Client: Which surface of the target does this antibody Fv cover? The target is a nucleotidyltransferase from Thermoplasmata archaeon HGW-Thermoplasmata-1.

Target: MDTHALIKIKEFKKELEDANVDPDRVVFFGSRTTDNYRDDSDIDLLVVSKKFRGVNVLKRGVMLYKHWNLDYPVDFICLTPEEFNERKNRFSIVSEALVAGVVV

Starting binder: VH: EVQLLESGGGLVQPGGSLRLSCAASGITSMNRIFFYWVRQAPGKGLEWIGSIIYYLGPITYYADSAKGRFTISRDNSKNTLYLQMNSLRAEDTAVYYCARYEPRGPTSSWLWGQGTLVTVSS VL: DIQMTQSPSSLSASVGDRVTITCQASESVSRYYLAWYQQKPGKAPKLLIYRASNLQSGVPSRFSGSGSGTDFTLTISSLQPEDFATYYCQQDNSGPDNKLTFGGGTKVEIK

Folding the sequences together gives this model.
Amino acid sequence: MDTHALIKIKEFKKELEDANVDPDRVVFFGSRTTDNYRDDSDIDLLVVSKKFRGVNVLKRGVMLYKHWNLDYPVDFICLTPEEFNERKNRFSIVSEALVAGVVV
Amino acid sequence: EVQLLESGGGLVQPGGSLRLSCAASGITSMNRIFFYWVRQAPGKGLEWIGSIIYYLGPITYYADSAKGRFTISRDNSKNTLYLQMNSLRAEDTAVYYCARYEPRGPTSSWLWGQGTLVTVSS
Amino acid sequence: DIQMTQSPSSLSASVGDRVTITCQASESVSRYYLAWYQQKPGKAPKLLIYRASNLQSGVPSRFSGSGSGTDFTLTISSLQPEDFATYYCQQDNSGPDNKLTFGGGTKVEIK
């Protein structure tokens, strides 16, 4: 587990809250949550927000990336609460992130 | 230290075209940086024209006054932002500023260039 | 779209006066992106206040910002000769459009 990244992700979530991005849930997943990651490995985040309703997928990522001030490459999965609830109950990257990831 | 310098302004006839440049110095990459074009007509307030960020590719945003006529692009090898303006009108006469949002450090802040004047007149 | 209504559009004041400028948003906006600028003729805008209330480095402490939701205020506690300028509020509401919105400006003139 990259514990330094986790601390920074908690700060990032707070920043999203302060900016009214309204993150209902942030899940840290992927290789940096294991012992098998490289120095150049991405931070993988699942973010759920009602603010993504009606927003195309790529522009959802930009809403988060605007706040990304860490020196890590990052991958965002950006879902509405409705999309999250639909996907969490079937085999998907969302359900795998919930099993193996860390809720922030 | 980051600095922004606009260039390419001048006099152009209605219907003409002009490309503005914004050179960014003191940065290693334009990735993860939001850049903006903002203009100010003589005696008027500030007006947002558009924005660009590089996230899985270039993502651009335009004010209604700019859509279809203006294009924002960048050249990472030169750390330079561009505003291509086509079908220019008299109401496009303004000082054009580039700006960037700096999210890093203990303070978030905006950095502005000094502006370049565009005059659209017969 | 969010509209920012800035009041007053102009004012006359004397050195030493307390000056208050307001910015009202058409809907609730995040304090995180709310900024105040000073602009003098022929110059680019200069950042005074970011995140609604944080003083930018090098800006005198007589400048302060406050507010949340729809109502934001810039205060100059004791106006100085160099403060005669036009002031703008700005917001960027992390919305899908990523638009900057500026107030119409407040011109502060010497009485």

Consultant: Mainly the target's helical stretch from L58 to W68, with neighbouring loops, strand residue F76, and E15 and A19 on another helix. I call binder residues heavy or light, numbered sequentially along each chain; unlabelled residues are the target's. Every structure and binding outcome here is predicted rather than measured. Each mutant is compared with the reference, the best design so far.

Client: Any binding penalty from heavy Y55A?

Consultant: Yes, a large predicted penalty. This CDR-H2 tyrosine lies against G61, V62, Y65 and F76. With alanine, no reliable pose emerges, probably because a methyl group cannot cover that hydrophobic patch.

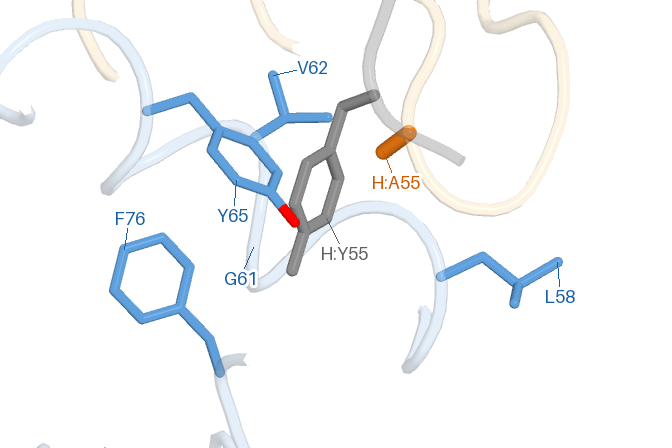
Heavy Y55A near V62, Y65 and F76, with the old side chain gray, the new one orange and target residues blue. These views use one predicted model apiece and draw its polar contacts as dashes; some don't hold up in repeat predictions, and the text doesn't count them.

Client: After light S30E, does the binder attach better?

Consultant: No, it is predicted to attach far less well. The serine rests against A19, and the mutant cannot be placed with confidence. Glutamate may be too long, or repelled by nearby D18.

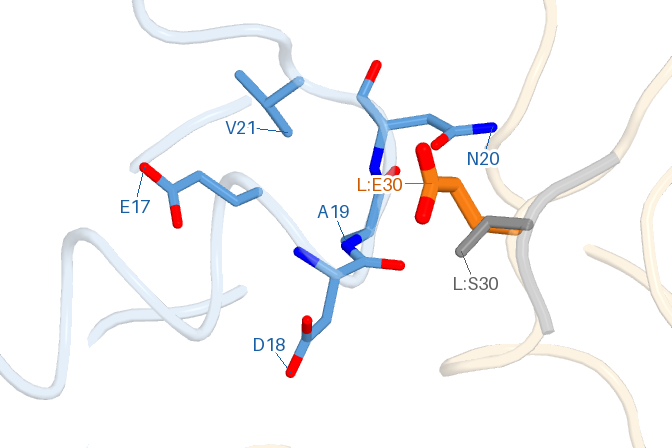
Light S30E near D18, A19 and N20, with the mutant laid onto the reference pose.

Client: Does light D92F leave binding unchanged?

Consultant: No, predicted binding drops sharply. This CDR-L3 aspartate forms a salt bridge with K66. Phenylalanine brings bulk without charge, which may explain why no dependable pose remains.

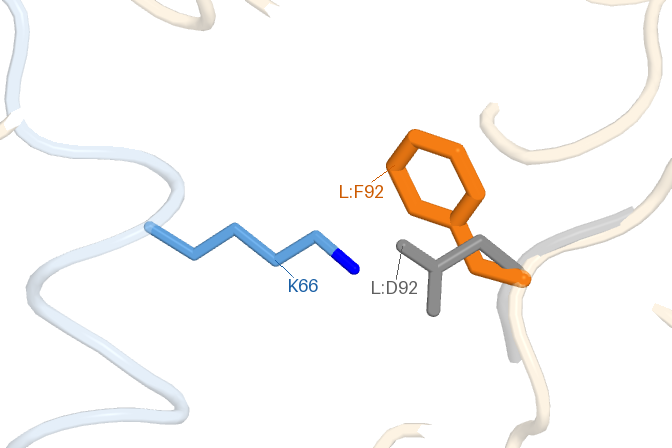
Light D92F beside K66, with the mutant laid onto the reference pose.

Client: Would light N98K be considered affinity-maturing?

Consultant: No, it severely erodes predicted affinity. The asparagine hydrogen-bonds to K66, whereas the mutant has no convincing bound arrangement. Setting one lysine against another probably trades that bond for repulsion.

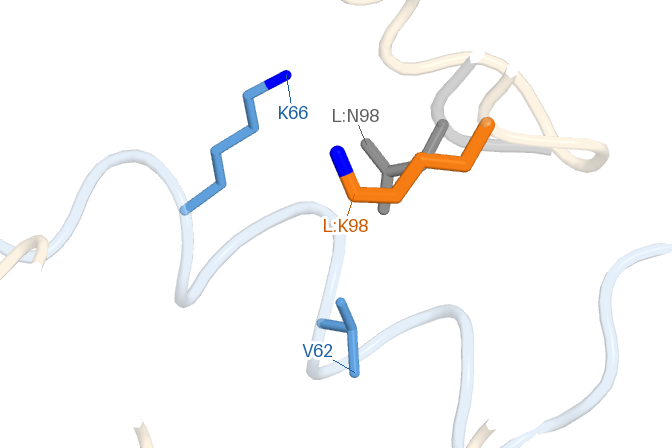
Light N98K near V62 and K66.

Client: Can heavy Y55F be regarded as beneficial for engaging the target?

Consultant: Yes, it is predicted to be beneficial, and becomes the reference. The ring still meets G61, V62, Y65 and F76. Only the hydroxyl goes, suggesting that this greasy patch prefers a ring with no polar group to bury.

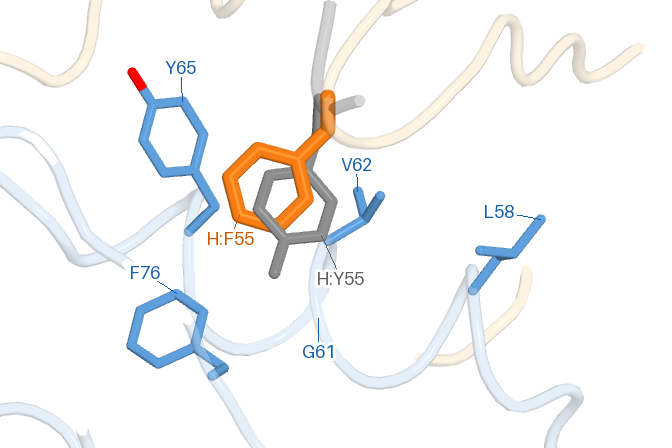
Heavy Y55F against G61, V62, Y65 and F76.

Client: Before I order light D92E/S94G, does it hurt binding?

Consultant: Yes, predicted binding suffers. Glutamate keeps the K66 salt bridge and also lies against that lysine. The serine grazes M63 and K66, the glycine only M63, and heavy R104 loses contact with Y65. A longer acid or a more flexible loop could be responsible, but neither is isolated.

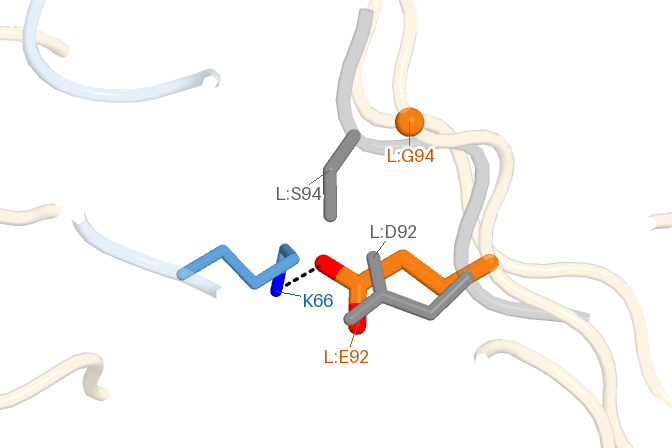
Light D92E/S94G beside K66.

Client: Any penalty from heavy F55A/light Y33W?

Consultant: Yes, a predicted penalty. Alanine retains only Y65 of the ring's partners. Tryptophan touches K66 and H67 but gives up the tyrosine's A19 contact and H67 hydrogen bond. The pose shifts, heavy R32 loses its hydrogen bonds to Y65 and V74, and heavy I53 leaves Y65. Losing the heavy-chain ring is a plausible cause, given heavy Y55A, though the tryptophan's share is unknown.

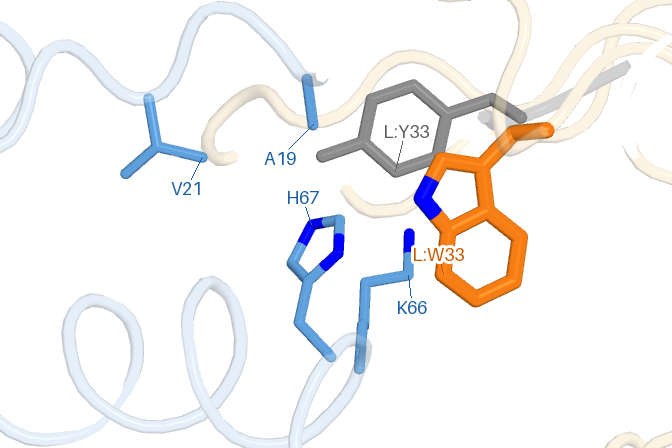
Light Y33W near A19, K66 and H67.

Client: Does the binder attach better after heavy P106K?

Consultant: No, it is expected to attach about as before, so the reference stays. Proline and lysine both merely brush N69, suggesting a peripheral CDR-H3 position in this pose. Heavy R104 loses its Y65 contact without evident cost.

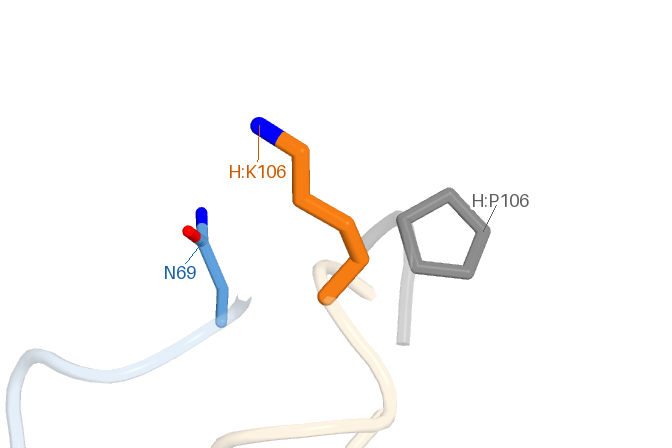
Heavy P106K beside N69, with the reference binder laid onto the new pose.

Client: Does light P96I leave binding unchanged?

Consultant: No, computed binding goes down. Proline sits against V55, while isoleucine only skims K51, V55 and M63. A new contact between heavy I59 and V62 does not compensate. Proline's rigidity may hold CDR-L3 in a shape that fits.

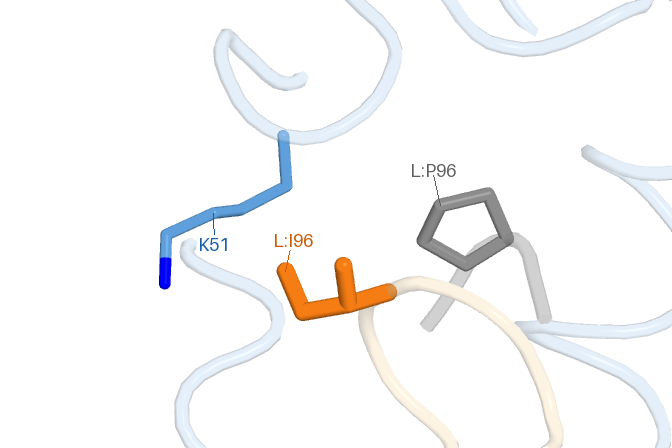
Light P96I near target K51, with the reference binder laid onto the new pose.

Client: Would heavy R104G count as affinity-maturing?

Consultant: No, predicted affinity stays flat, and the swap is not kept. Arginine leans on Y65; glycine instead makes a backbone-to-backbone hydrogen bond with W68, while light Y32 loses contact with H67. The gain and losses may roughly cancel.

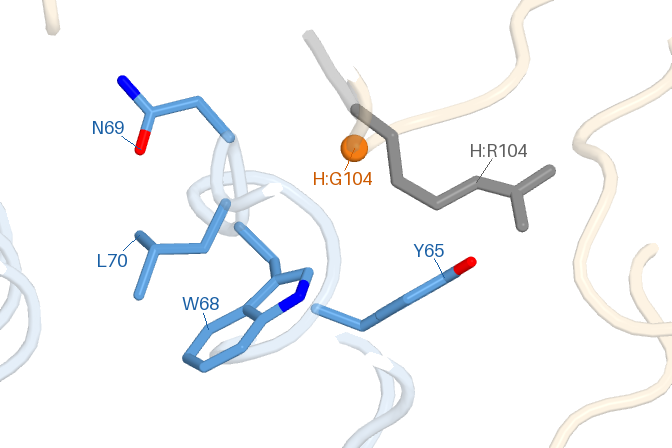
Heavy R104G near Y65, W68 and N69.

Client: Is heavy R32F/P103L beneficial for engagement?

Consultant: No, it is predicted to be strongly detrimental, with no trustworthy pose. Both original residues press against Y65, and the arginine adds a backbone hydrogen bond with Y65 and a bond to the V74 backbone. Bulky hydrophobic replacements may disturb this fit, but I cannot separate their effects.

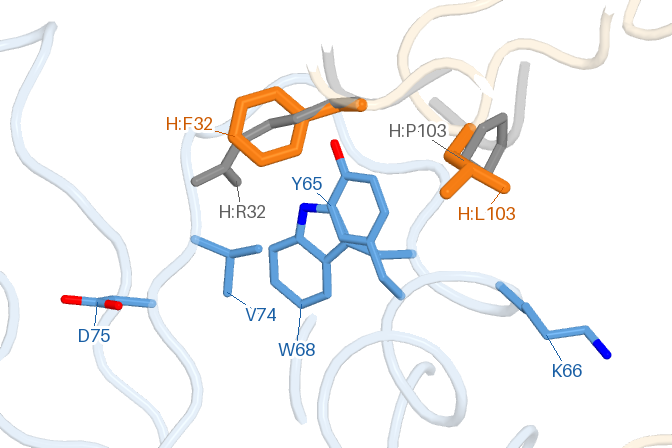
Heavy R32F/P103L near Y65, W68 and V74.

Client: Before heavy R32K/light D92S goes on the order sheet, does it hurt binding?

Consultant: Yes, modelled binding suffers badly, and the pose becomes uncertain. Lysine keeps the charge near Y65 and V74 but lacks arginine's hydrogen-bonding geometry, and serine cannot form the K66 salt bridge. Losing that acid would fit the light D92F result, although either swap could contribute.

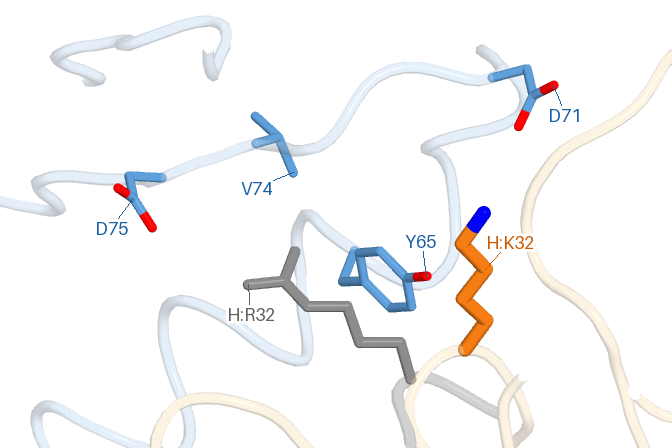
Heavy R32K near Y65, V74 and D75, with the mutant laid onto the reference pose.

Client: Any binding penalty from heavy F55T/light R51H?

Consultant: Yes, a large predicted one, with no credible pose. Threonine is probably too small to replace the ring over G61, V62, Y65 and F76. Histidine, shorter and mostly neutral, is unlikely to preserve the arginine's salt bridge with E15. Either loss could matter.

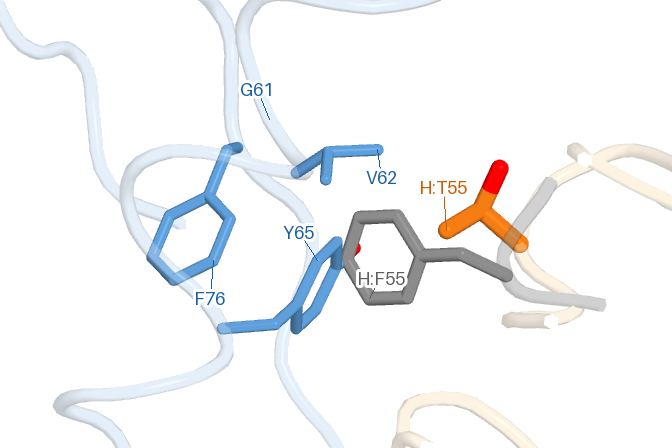
Heavy F55T near G61, V62, Y65 and F76.

Client: Could you say whether the binder attaches better after heavy I59V/G105N?

Consultant: Yes, it is predicted to attach better, and both swaps join heavy Y55F in the reference. Valine keeps isoleucine's L58 and K59 contacts and adds V62. Asparagine gives up glycine's backbone hydrogen bond with N69 and finds no lasting partner.

Elsewhere, heavy F55 reaches V74, heavy P106 settles against N69, and light Y33 bonds to the A19 backbone, while heavy R32 loses its V74 bond and heavy R104 its Y65 packing. The benefit may come from this wider resettling, and neither swap earns the credit alone.

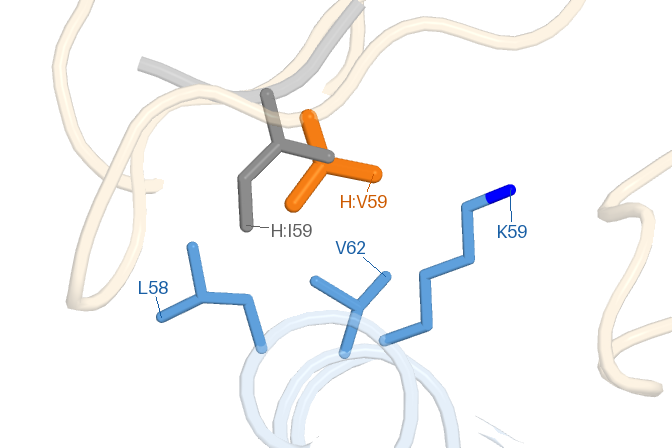
Heavy I59V beside L58, K59 and V62.

Client: Does light Y33T leave binding unchanged?

Consultant: No, predicted binding goes up, making this the reference. The local contacts don't explain it: tyrosine lies against A19 and H67 and bonds to the A19 backbone, whereas threonine hardly reaches H67.

Farther away, heavy R32 regains its V74 bond and forms a salt bridge with D75, and heavy R104 forms one with D71. Heavy F55 leaves V74, and hydrogen bonds from heavy R104 to Y65 and light S30 to D18 disappear. Perhaps the smaller residue lets the heavy chain settle toward D71 and D75.

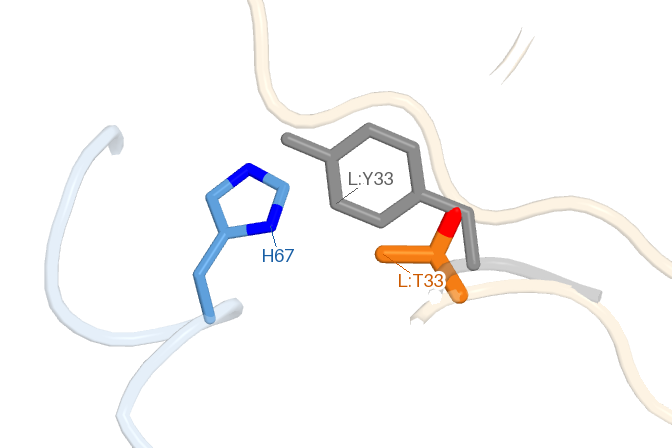
Light Y33T beside H67, with the previous binder laid onto the new pose.

Client: Would heavy R32G/L56G be considered affinity-maturing?

Consultant: No, computed affinity stays flat, and the reference stands. Heavy G32 keeps the backbone hydrogen bond to Y65 but loses arginine's Y65 packing, V74 bond and D75 salt bridge. Heavy position 56 only grazes L58 either way. Heavy F55 gains V74 and light R51 bonds to N69, possibly compensating. In this setting, the heavy R32 side chain appears dispensable.

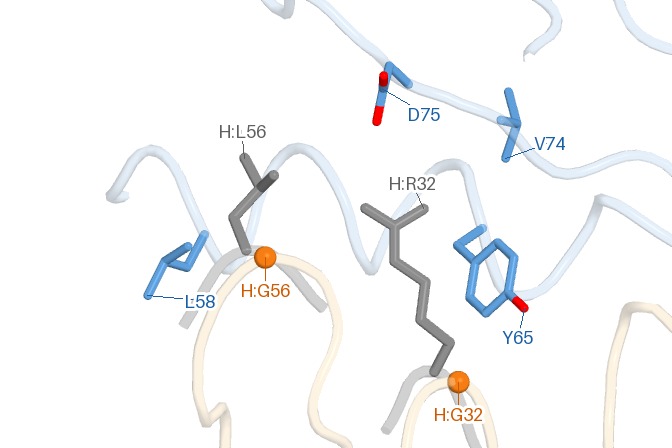
Heavy R32G/L56G near L58, Y65, V74 and D75.

Client: Which design comes out best overall?

Consultant: The one carrying heavy Y55F/I59V/G105N and light Y33T. It is predicted to bind far better than the start, with a confidently modelled interface.

Its sequence: VH: EVQLLESGGGLVQPGGSLRLSCAASGITSMNRIFFYWVRQAPGKGLEWIGSIIYFLGPVTYYADSAKGRFTISRDNSKNTLYLQMNSLRAEDTAVYYCARYEPRNPTSSWLWGQGTLVTVSS VL: DIQMTQSPSSLSASVGDRVTITCQASESVSRYTLAWYQQKPGKAPKLLIYRASNLQSGVPSRFSGSGSGTDFTLTISSLQPEDFATYYCQQDNSGPDNKLTFGGGTKVEIK

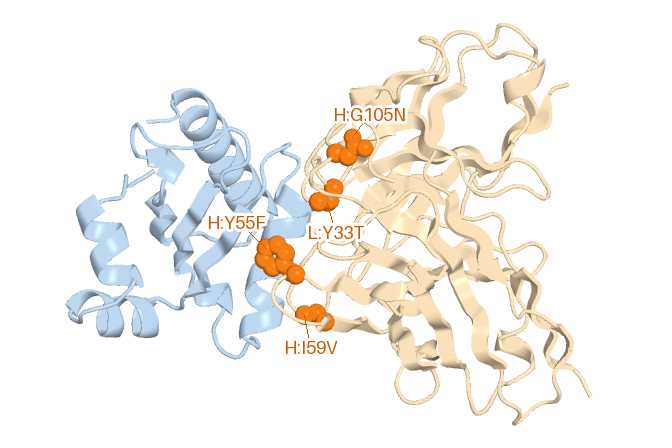
The whole final complex, target pale blue and binder pale orange, with side chains that differ from the start as orange spheres.

Client: So what does this target want from a binder?

Consultant: The predictions favor an aromatic ring at heavy 55, preferably phenylalanine, over G61, Y65 and F76. Heavy F34, I53, V59 and Y61 extend the packing along the helix. At K66 they favor the acid of light D92 and the neutral amide of light N98. They also favor proline at light 96 against V55, and small polar residues at light 30 and 33.

Around that core, light R51, heavy R104 and heavy R32 pair with E15, D71 and D75, although mutants lacking either heavy-chain arginine can hold level. For predicted binding, avoid shrinking heavy 55, removing the acid at light 92, placing lysine opposite K66, or putting glutamate at light 30.